# Antibody Fv variants against a bacterial DUF433 domain-containing protein

The target was a bacterial DUF433 domain-containing protein.

Target sequence: MQNLTRITRNPEVMGGKPCIRGMRVTVGTIVGLMASGHSANDILKAYPYLEEADIYEALAYAAWRAEEIEVLLIRA

Starting Fv, numbered sequentially along each chain: VH: QVQLVQSGAEVKKPGASVKVSCKASGYTSSNMAMHWVRQAPGQGLEWMGYIAAGEDDIKYNEKFRGKATMTSDTSASTAYMELSSLRSDDTAVYYCARLSLLIRALAYWGQGTTVTVSS VL: DIVMTQSPSTLSASVGDRVTITCKASQDISSDVAWYQQKPGKAPKLLISDANNLVSGVPSRFSGSGSGTEFTLTISSLQPDDFATYFCQQDRTSSLTFGQGTKLEIK

The predicted pose of the binder on its target:
């Protein structure tokens, strides 16, 4: 997994959930929109503060978490 | 169903200020952009700006910078726009509007708030 | 800022006519155009998204076309209910802009 410079955690923002560049939008929101079939362009129009790279880093974070969770369960 | 409900009409004197509210209900995300659009009597639609991610991302049309101030209360799903130092040419209908992700355009519009500035 | 220029400013037509309203963008905006109908005292109503996507519930006599810098809204057979003002709008950038509007009047 590459360094994810756009993903932030701050307990005072969205309860410490992973967010984009310290803003009040979570990785889970972005991944959920992609999973519902929205394109990156659709998301960027509705969330104009996002950049295309934010969407890809959100997806990369989710992929890393999914693989980490799976590896952790196997080892336990 | 998504709805945007705006505060009622206002009559103001020159030099006063006014704060228009726009309450969203339904399945819209409160962190999506809320746009503000102005329409002076007999005129076209003018984009004023948007507020998004609570107040983390605010963009103004330069024409309205210093005139309009956008804020929000995310816990109440309500956006606000304050107009300061009102002049007679601020008389207009002010709309809030939000994009529908399904339709991919500004599908949701408030009913409009008429602000009348007269001496 | 992307300037959207509509033509004509006013259009007079009869019931049953085919009418076309044109919108030109000051730069390439791909298909990022929406069309709205507005009647006096009402909020704008979305008709077309993405240049040619007819919104559900909008009569099929409305259609949109174009890409790049030139876009059209067509009403194939004008009805009395279509007497309104029409606006194009770009959302290619986060700084939205509207055309100046076209008032459609029935002769």
């Amino acid at each position: 997994m590459q360094n994810l410079t756009r993903i932030t955690r701050n307990p005072e923002v969205m309860g410490g959930k992973p967010c984009i560049r310290g803003m009040r939008v979570t990785v889970g929101t972005i991944v959920g929109l992609m999973a519902s079939g929205h394109s990156a362009n659709d998301i960027l129009k509705a969330y104009p503060y996002l950049e295309e790279a934010d969407i890809y880093e959100a997806l990369a974070y989710a992929a890393w978490r999914a693989e980490e969770i799976e590896v952790l369960l196997i080892r336990a | 169903q998504v709805q945007l409900v705006q505060s009622g009409a206002e009559v103001k004197k020159p030099g006063a200020s006014v704060k228009v509210s726009c309450k969203a209900s339904g399945y819209t995300s409160s962190n999506m952009a809320m746009h503000w659009v102005r329409q002076a009597p007999g005129q076209g639609l003018e984009w004023m700006g948007y507020i998004a991610a609570g107040e983390d991302d605010i963009k103004y049309n330069e024409k309205f910078r210093g005139k309009a101030t956008m804020t929000s209360d995310t816990s109440a799903s309500t956006a606000y726009m304050e107009l300061s130092s009102l002049r007679s040419d601020d008389t207009a209908v002010y709309y809030c509007a939000r994009l529908s992700l399904l339709i991919r355009a500004l599908a949701y519009w408030g009913q409009g708030t008429t602000v009348t500035v007269s001496s | 800022d992307i300037v959207m220029t509509q033509s004509p400013s006013t259009l007079s037509a009869s019931v049953g006519d085919r009418v076309t309203i044109t919108c030109k963008a000051s730069q390439d905006i791909s298909s990022d155009v929406a069309w709205y109908q507005q009647k006096p005292g009402k909020a704008p109503k979305l008709l077309i998204s993405d240049a040619n996507n007819l919104v559900s519930g909008v009569p099929s006599r409305f259609s949109g076309s174009g890409s790049g810098t030139e876009f059209t809204l067509t009403i194939s057979s004008l009805q009395p209910d279509d007497f309104a003002t029409y606006f194009c709008q770009q959302d290619r950038t986060s700084s939205l802009t509207f055309g100046q509007g076209t008032k459609l009047e029935i002769k």

All structures and binding outcomes described here were computed, not measured.

## The heavy-chain CDR loops

The first mutant carried two heavy-chain mutations, M to E at position 32 in CDR-H1 and L to S at position 99 in CDR-H3. The starting Fv, which served as the template, could not be placed reliably on the target, so neither original residue had assignable contacts. With these mutations, the Fv was predicted to bind more loosely. The mutant also lacked a dependable binding mode, leaving no contacts to explain the cost of making two hydrophobic side chains polar. The template was kept.

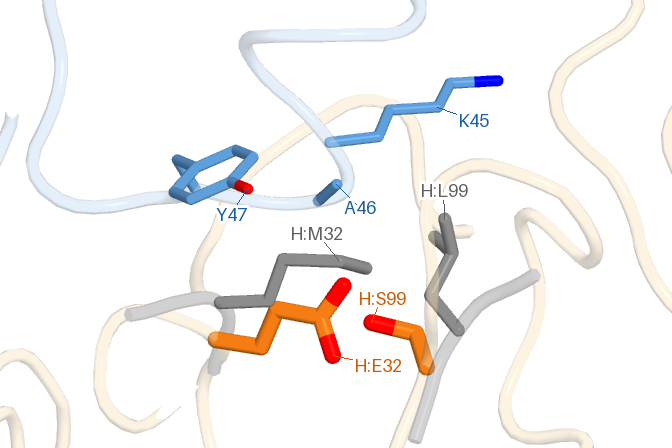
Heavy-chain M to E at position 32 and L to S at position 99, with old side chains in gray, new ones in orange and target K45, A46 and Y47 in blue. Only one of the repeated predictions is pictured each time, with dashes for its possible hydrogen bonds; the text goes by what most predictions agree on, which may be fewer bonds.

The next mutant combined heavy-chain E to D at position 55 in CDR-H2 with L to Y at position 99, again with no known contacts for the old residues. The predicted effect was highly favorable for binding. The complex now had a defined arrangement, in which heavy-chain Y99 hydrogen-bonded to target D42 and lay against K45 and A46 of the same helix. Heavy-chain D55 made no consistent contact. The aromatic ring probably gave the helix a broad surface to rest on, although the two mutations were not tested separately. This mutant became the template.

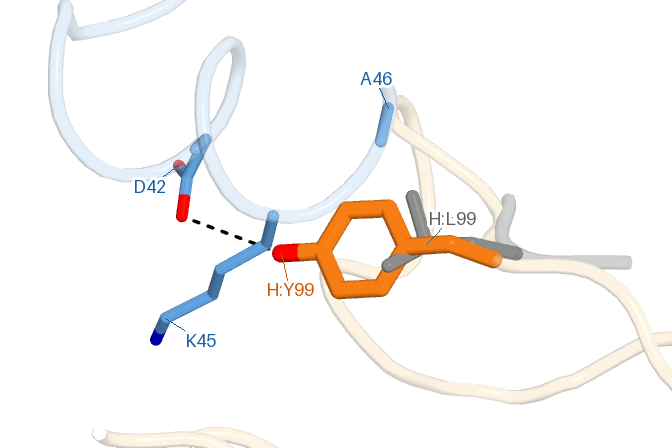
Heavy-chain L to Y at position 99, shown with target D42, K45 and A46.

Heavy-chain Y to F at position 99 then removed the hydroxyl from the residue that bonded to target D42 and touched K45 and A46. Against the template, computed binding was about equivalent. F99 kept both packing contacts without the hydrogen bond, and heavy-chain A53 lost contact with target Y49. This suggested that the ring mattered more than its hydroxyl. The template retained tyrosine.

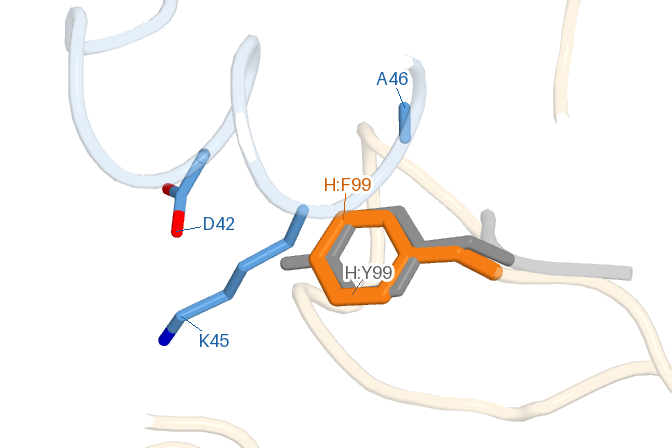
Heavy-chain Y to F at position 99, shown with target D42, K45 and A46.

## CDR-H1, CDR-L3 and neighboring loops

Heavy-chain N to I at position 31 was paired with light-chain D to W at position 91 in CDR-L3. Heavy-chain N31 had hydrogen-bonded to the backbone of target R24, touched Y47 and bonded to Y49 through its own backbone. Light-chain D91 had formed a salt bridge with target K45. The pair was predicted to reduce affinity sharply. I31 exchanged the R24 bond for contact with target V25 and kept the other interactions, while W91 still touched target K45 but could not pair with its charge. Replacing the lysine's acidic partner with a bulky neutral ring was a plausible cause, though neither mutation was isolated. Both were dropped.

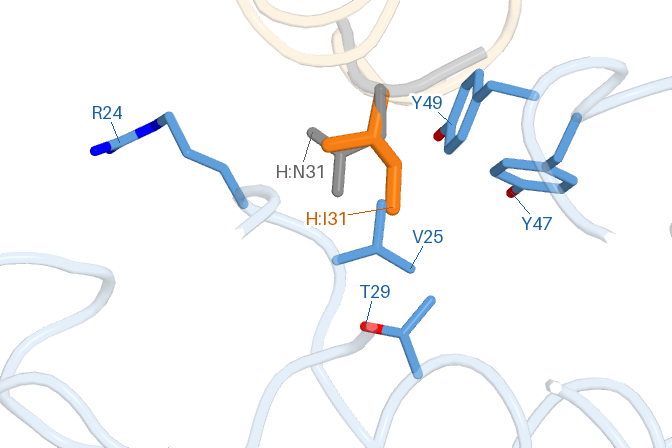
Heavy-chain N to I at position 31, shown with target R24, V25, T29, Y47 and Y49.

Another mutant joined heavy-chain Y to P at position 50 in CDR-H2 with Y to F at position 99. Y50 had rested against target P48, and Y99 had engaged target D42, K45 and A46. Together the mutations pushed modelled binding steeply downward, and the Fv no longer had a reliable position on the target. Because F99 alone had been tolerated, proline was the likelier cause. It removed an aromatic surface well suited to the ring of target P48 and may also have distorted the antibody backbone. The template was unchanged.

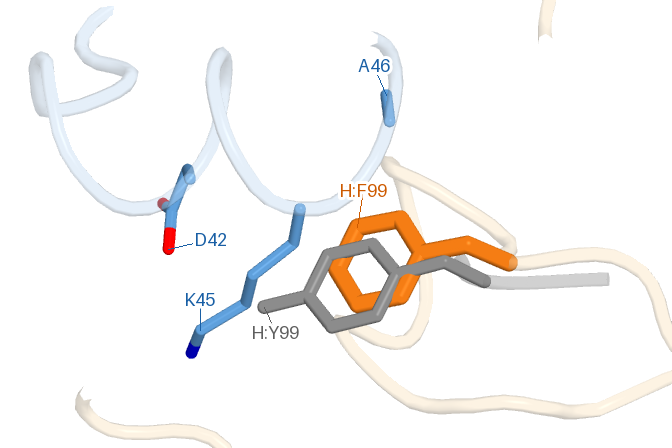
Heavy-chain Y to F at position 99, with target D42, K45 and A46 drawn alongside.

Heavy-chain N to V at position 31 was next combined with D to M at position 57 in CDR-H2. N31 had contacted target R24, Y47 and Y49, whereas D57 had touched only target Y49. With both mutations in place, the Fv was predicted to bind more tightly. V31 packed against target V25 and Y47 and kept its backbone bond to Y49, and M57 reached target M23 as well as Y49. Nonpolar side chains appeared to suit these largely hydrophobic loop residues, although the gain could not be divided between them. Valine made the same contacts as isoleucine had, which cast further suspicion on light-chain W91 in the earlier pair. This mutant became the template.

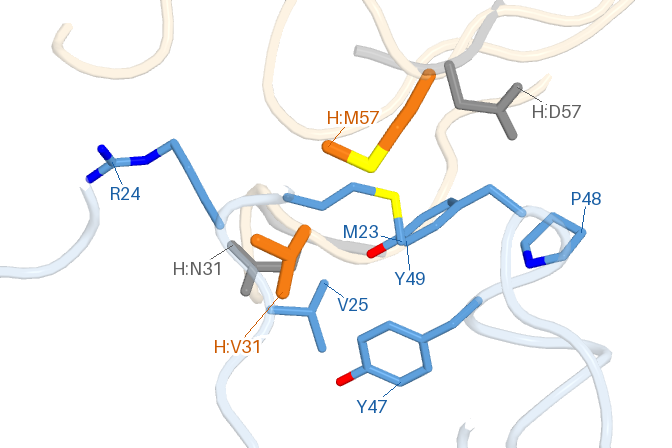
Heavy-chain N to V at position 31 and D to M at position 57, shown with target M23, R24, V25, Y47, P48 and Y49.

Heavy-chain M to E at position 32 was then tested alone, at a site where methionine lay against target Y47. The computed effect was unfavorable for binding. E32 still touched Y47, but a salt bridge between heavy-chain R104 and target D42 disappeared. A carboxylate is costly to shield from water without a positive partner, and this, along with the lost bridge, may have accounted for the decline. Methionine was retained.

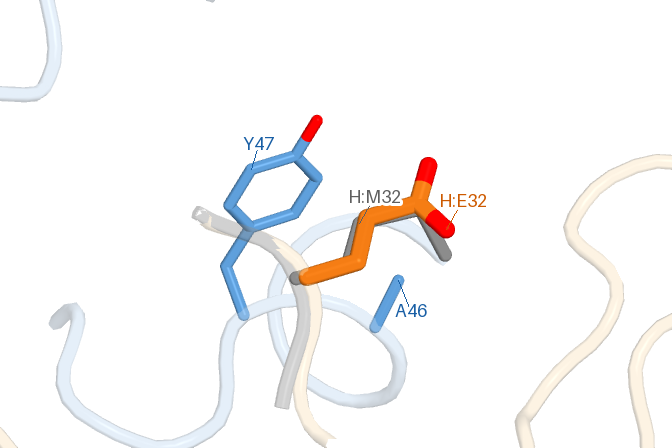
Heavy-chain M to E at position 32, shown with target A46 and Y47.

The following mutant carried heavy-chain A to K at position 33 and light-chain D to Y at position 91. Heavy-chain A33 had shared a backbone-to-backbone hydrogen bond with target A46 and touched P48, while light-chain D91 had paired with target K45. Relative to the template, predicted binding was far weaker. No trustworthy arrangement emerged from which to read new contacts. Lysine may have been too large for a site where the backbones met, and tyrosine could not supply the charge for the salt bridge. Either could have been responsible, and neither was kept.

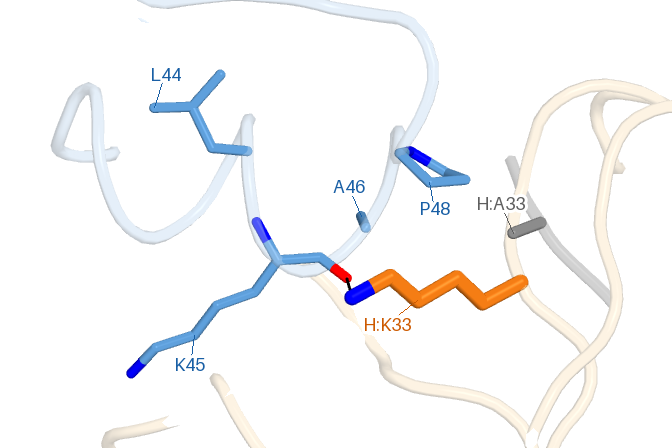
Heavy-chain A to K at position 33, shown with target L44, K45, A46 and P48.

## Heavy-chain position 57 and target M23 and Y49

Heavy-chain M to I at position 57 altered the residue lying against target M23 and Y49. Compared with the template, it was predicted to enhance affinity. I57 kept the same two partners, and heavy-chain L101 in CDR-H3 gained a contact with target L33. The branched, less flexible isoleucine may have fitted the site at a lower cost in lost motion, or let the Fv settle slightly differently. The mutation was carried into the template.

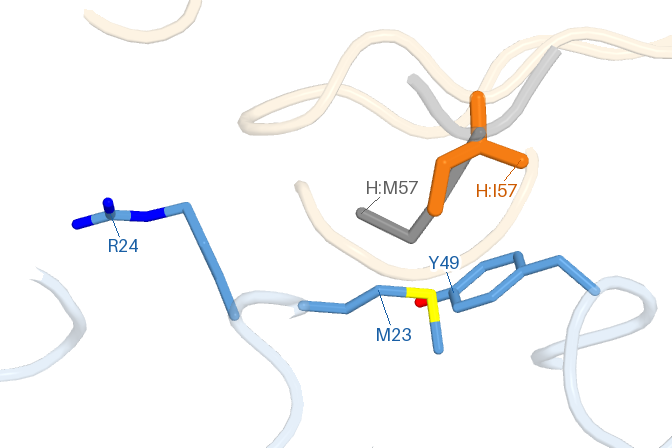
Heavy-chain M to I at position 57, shown with target M23, R24 and Y49.

Heavy-chain I to V at position 57 was then paired with Y to K at position 99. I57 had touched target M23 and Y49, and Y99 had bonded to target D42 while covering K45 and A46. The pair drove expected binding far downward, and the complex could no longer be modelled with confidence. Lysine removed the aromatic ring and would have put a positive charge near target K45, making it the more drastic change chemically. A cost from the shorter valine could not be excluded. The template stayed as it was.

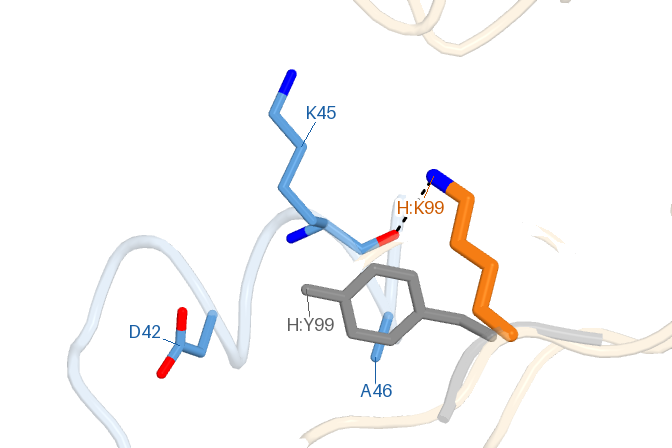
Heavy-chain Y to K at position 99, shown with target D42, K45 and A46.

## CDR-H3 and heavy-chain position 32

Heavy-chain M to I at position 32 was combined with R to N at position 104. In this template, M32 touched target A46 and Y47, and R104 lay against target D42. Once these mutations were made, the Fv was predicted to bind more loosely. I32 kept both partners, and N104 hydrogen-bonded to D42, but heavy-chain Y99 lost its bond to D42 and L101 lost its contact there. Elsewhere, heavy-chain V31 reached target R24, light-chain D32 bonded to target N41, and light-chain D50 formed a salt bridge with target K45. These additions apparently did not offset the rearrangement around D42 or the changed shape at position 32. Neither mutation was kept.

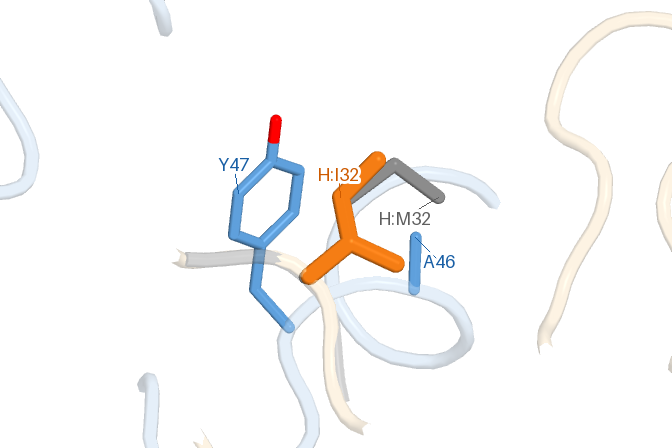
Heavy-chain M to I at position 32, shown with target A46 and Y47.

The next mutant carried heavy-chain M to L at position 32 and L to H at position 101. M32 had contacted target A46 and Y47, and L101 had sat among target L33, H38, D42 and A46. The modelled effect was strongly unfavorable for binding. L32 kept methionine's partners, while H101 left D42, reached target Y47 and bonded to H38 through its backbone. Heavy-chain A33 lost its backbone bond to target A46, and the bond from heavy-chain Y99 moved to the backbone of D42. Heavy-chain V31 and R104 gained contacts with target R24 and G37, respectively. The pattern suggested that the loops had shifted, perhaps to accommodate the more polar histidine, although leucine could have contributed. The template was retained.

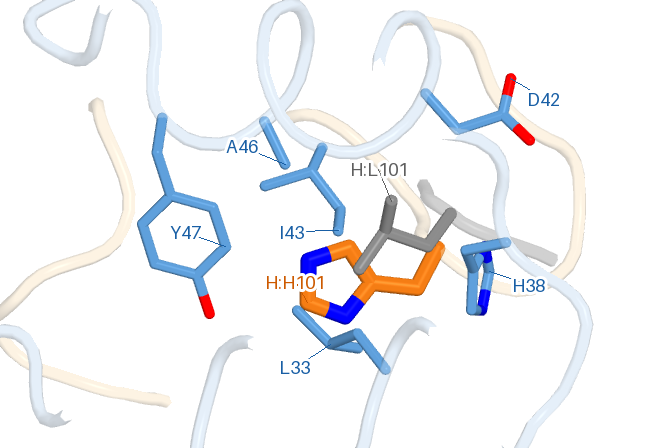
Heavy-chain L to H at position 101, shown with target L33, H38, D42, I43, A46 and Y47.

Heavy-chain L to Y at position 101 was tested with R to H at position 104. Both old residues had touched target D42, and L101 had also met L33, H38 and A46. Against the template, computed binding was weaker. The new residues kept the same partners, and light-chain D50 gained a salt bridge with target K45, so the contacts did not explain the result. Both mutations were discarded.

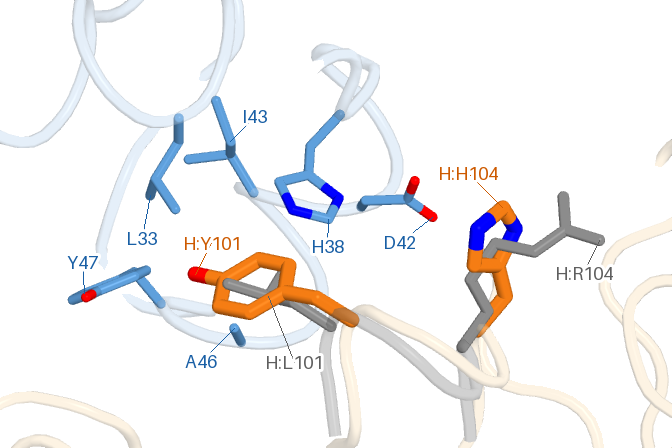
Heavy-chain L to Y at position 101 and R to H at position 104, shown with target L33, H38, D42, I43, A46 and Y47.

## The rim near target R24 and Y47

Heavy-chain S to D at position 29 changed a CDR-H1 residue that only grazed target Y47. It was predicted to leave affinity roughly unchanged. D29 packed against Y47 and hydrogen-bonded to it, and heavy-chain V31 gained contact with target R24. At such a peripheral site, the new bond may simply have replaced one to water. The template kept serine.

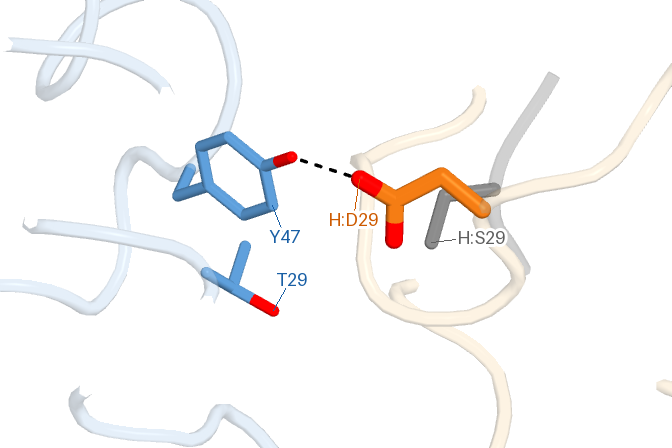
Heavy-chain S to D at position 29, shown with target T29 and Y47.

Heavy-chain A to V at position 52 was combined with G to T at position 54, both in CDR-H2. A52 had rested on target Y49, and G54 had made only glancing contact with target R24. The pair moved predicted binding downward. V52 still touched Y49 and T54 packed against R24, but heavy-chain V31 lost contact with target V25. The added bulk may have eased the target loop away from CDR-H1, or losing glycine may have strained CDR-H2. Neither mutation was adopted.

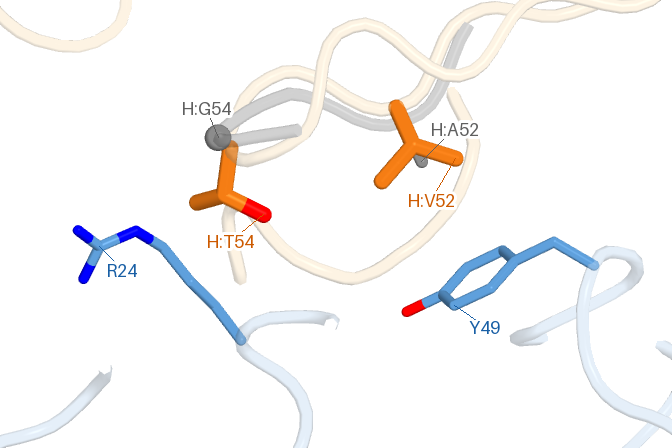
Heavy-chain A to V at position 52 and G to T at position 54, shown with target R24 and Y49.

## The interface as a whole

The best design was predicted to bind far more strongly than the starting Fv, and its interface was modelled with confidence. It carried four heavy-chain mutations: N to V at position 31, E to D at position 55, D to I at position 57 and L to Y at position 99.

Best design: VH: QVQLVQSGAEVKKPGASVKVSCKASGYTSSVMAMHWVRQAPGQGLEWMGYIAAGDDIIKYNEKFRGKATMTSDTSASTAYMELSSLRSDDTAVYYCARYSLLIRALAYWGQGTTVTVSS VL: DIVMTQSPSTLSASVGDRVTITCKASQDISSDVAWYQQKPGKAPKLLISDANNLVSGVPSRFSGSGSGTEFTLTISSLQPDDFATYFCQQDRTSSLTFGQGTKLEIK

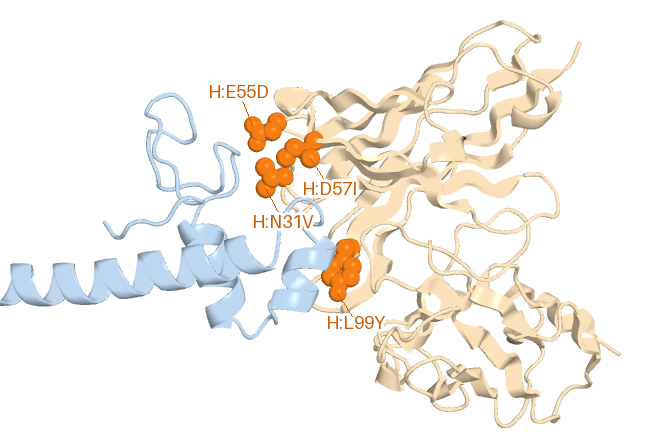
The whole final complex, with the target in pale blue, the Fv in pale orange and side chains that differ from the start as orange spheres.

Along the target helix bearing D42, K45 and A46, the predictions favored an aromatic ring at heavy-chain position 99, where tyrosine and phenylalanine performed alike. They also favored keeping heavy-chain L101 and R104, although these were replaced only in double mutants. Light-chain D32 and D91 both supplied acidic partners for target K45.

At the target loops spanning M23 to V25 and Y47 to Y49, the predictions favored nonpolar heavy-chain side chains: valine at position 31, methionine at 32 and isoleucine at 57. Heavy-chain A33 and Y50 met target P48, with A33 also bonding to the backbone of A46. Small residues appeared to suit heavy-chain positions 52 and 54, and in this design heavy-chain D55 touched target M23 and R24 and bonded to the R24 backbone.

The predictions argued directly against glutamate at heavy-chain position 32. Less directly, through double mutants, they argued against serine or lysine at heavy-chain position 99, proline at 50, lysine at 33, and an aromatic residue at light-chain position 91. Extra hydrogen bonds did not by themselves improve predicted binding, which was best with close nonpolar packing on the loops, a ring against the helix and negative charge beside target K45.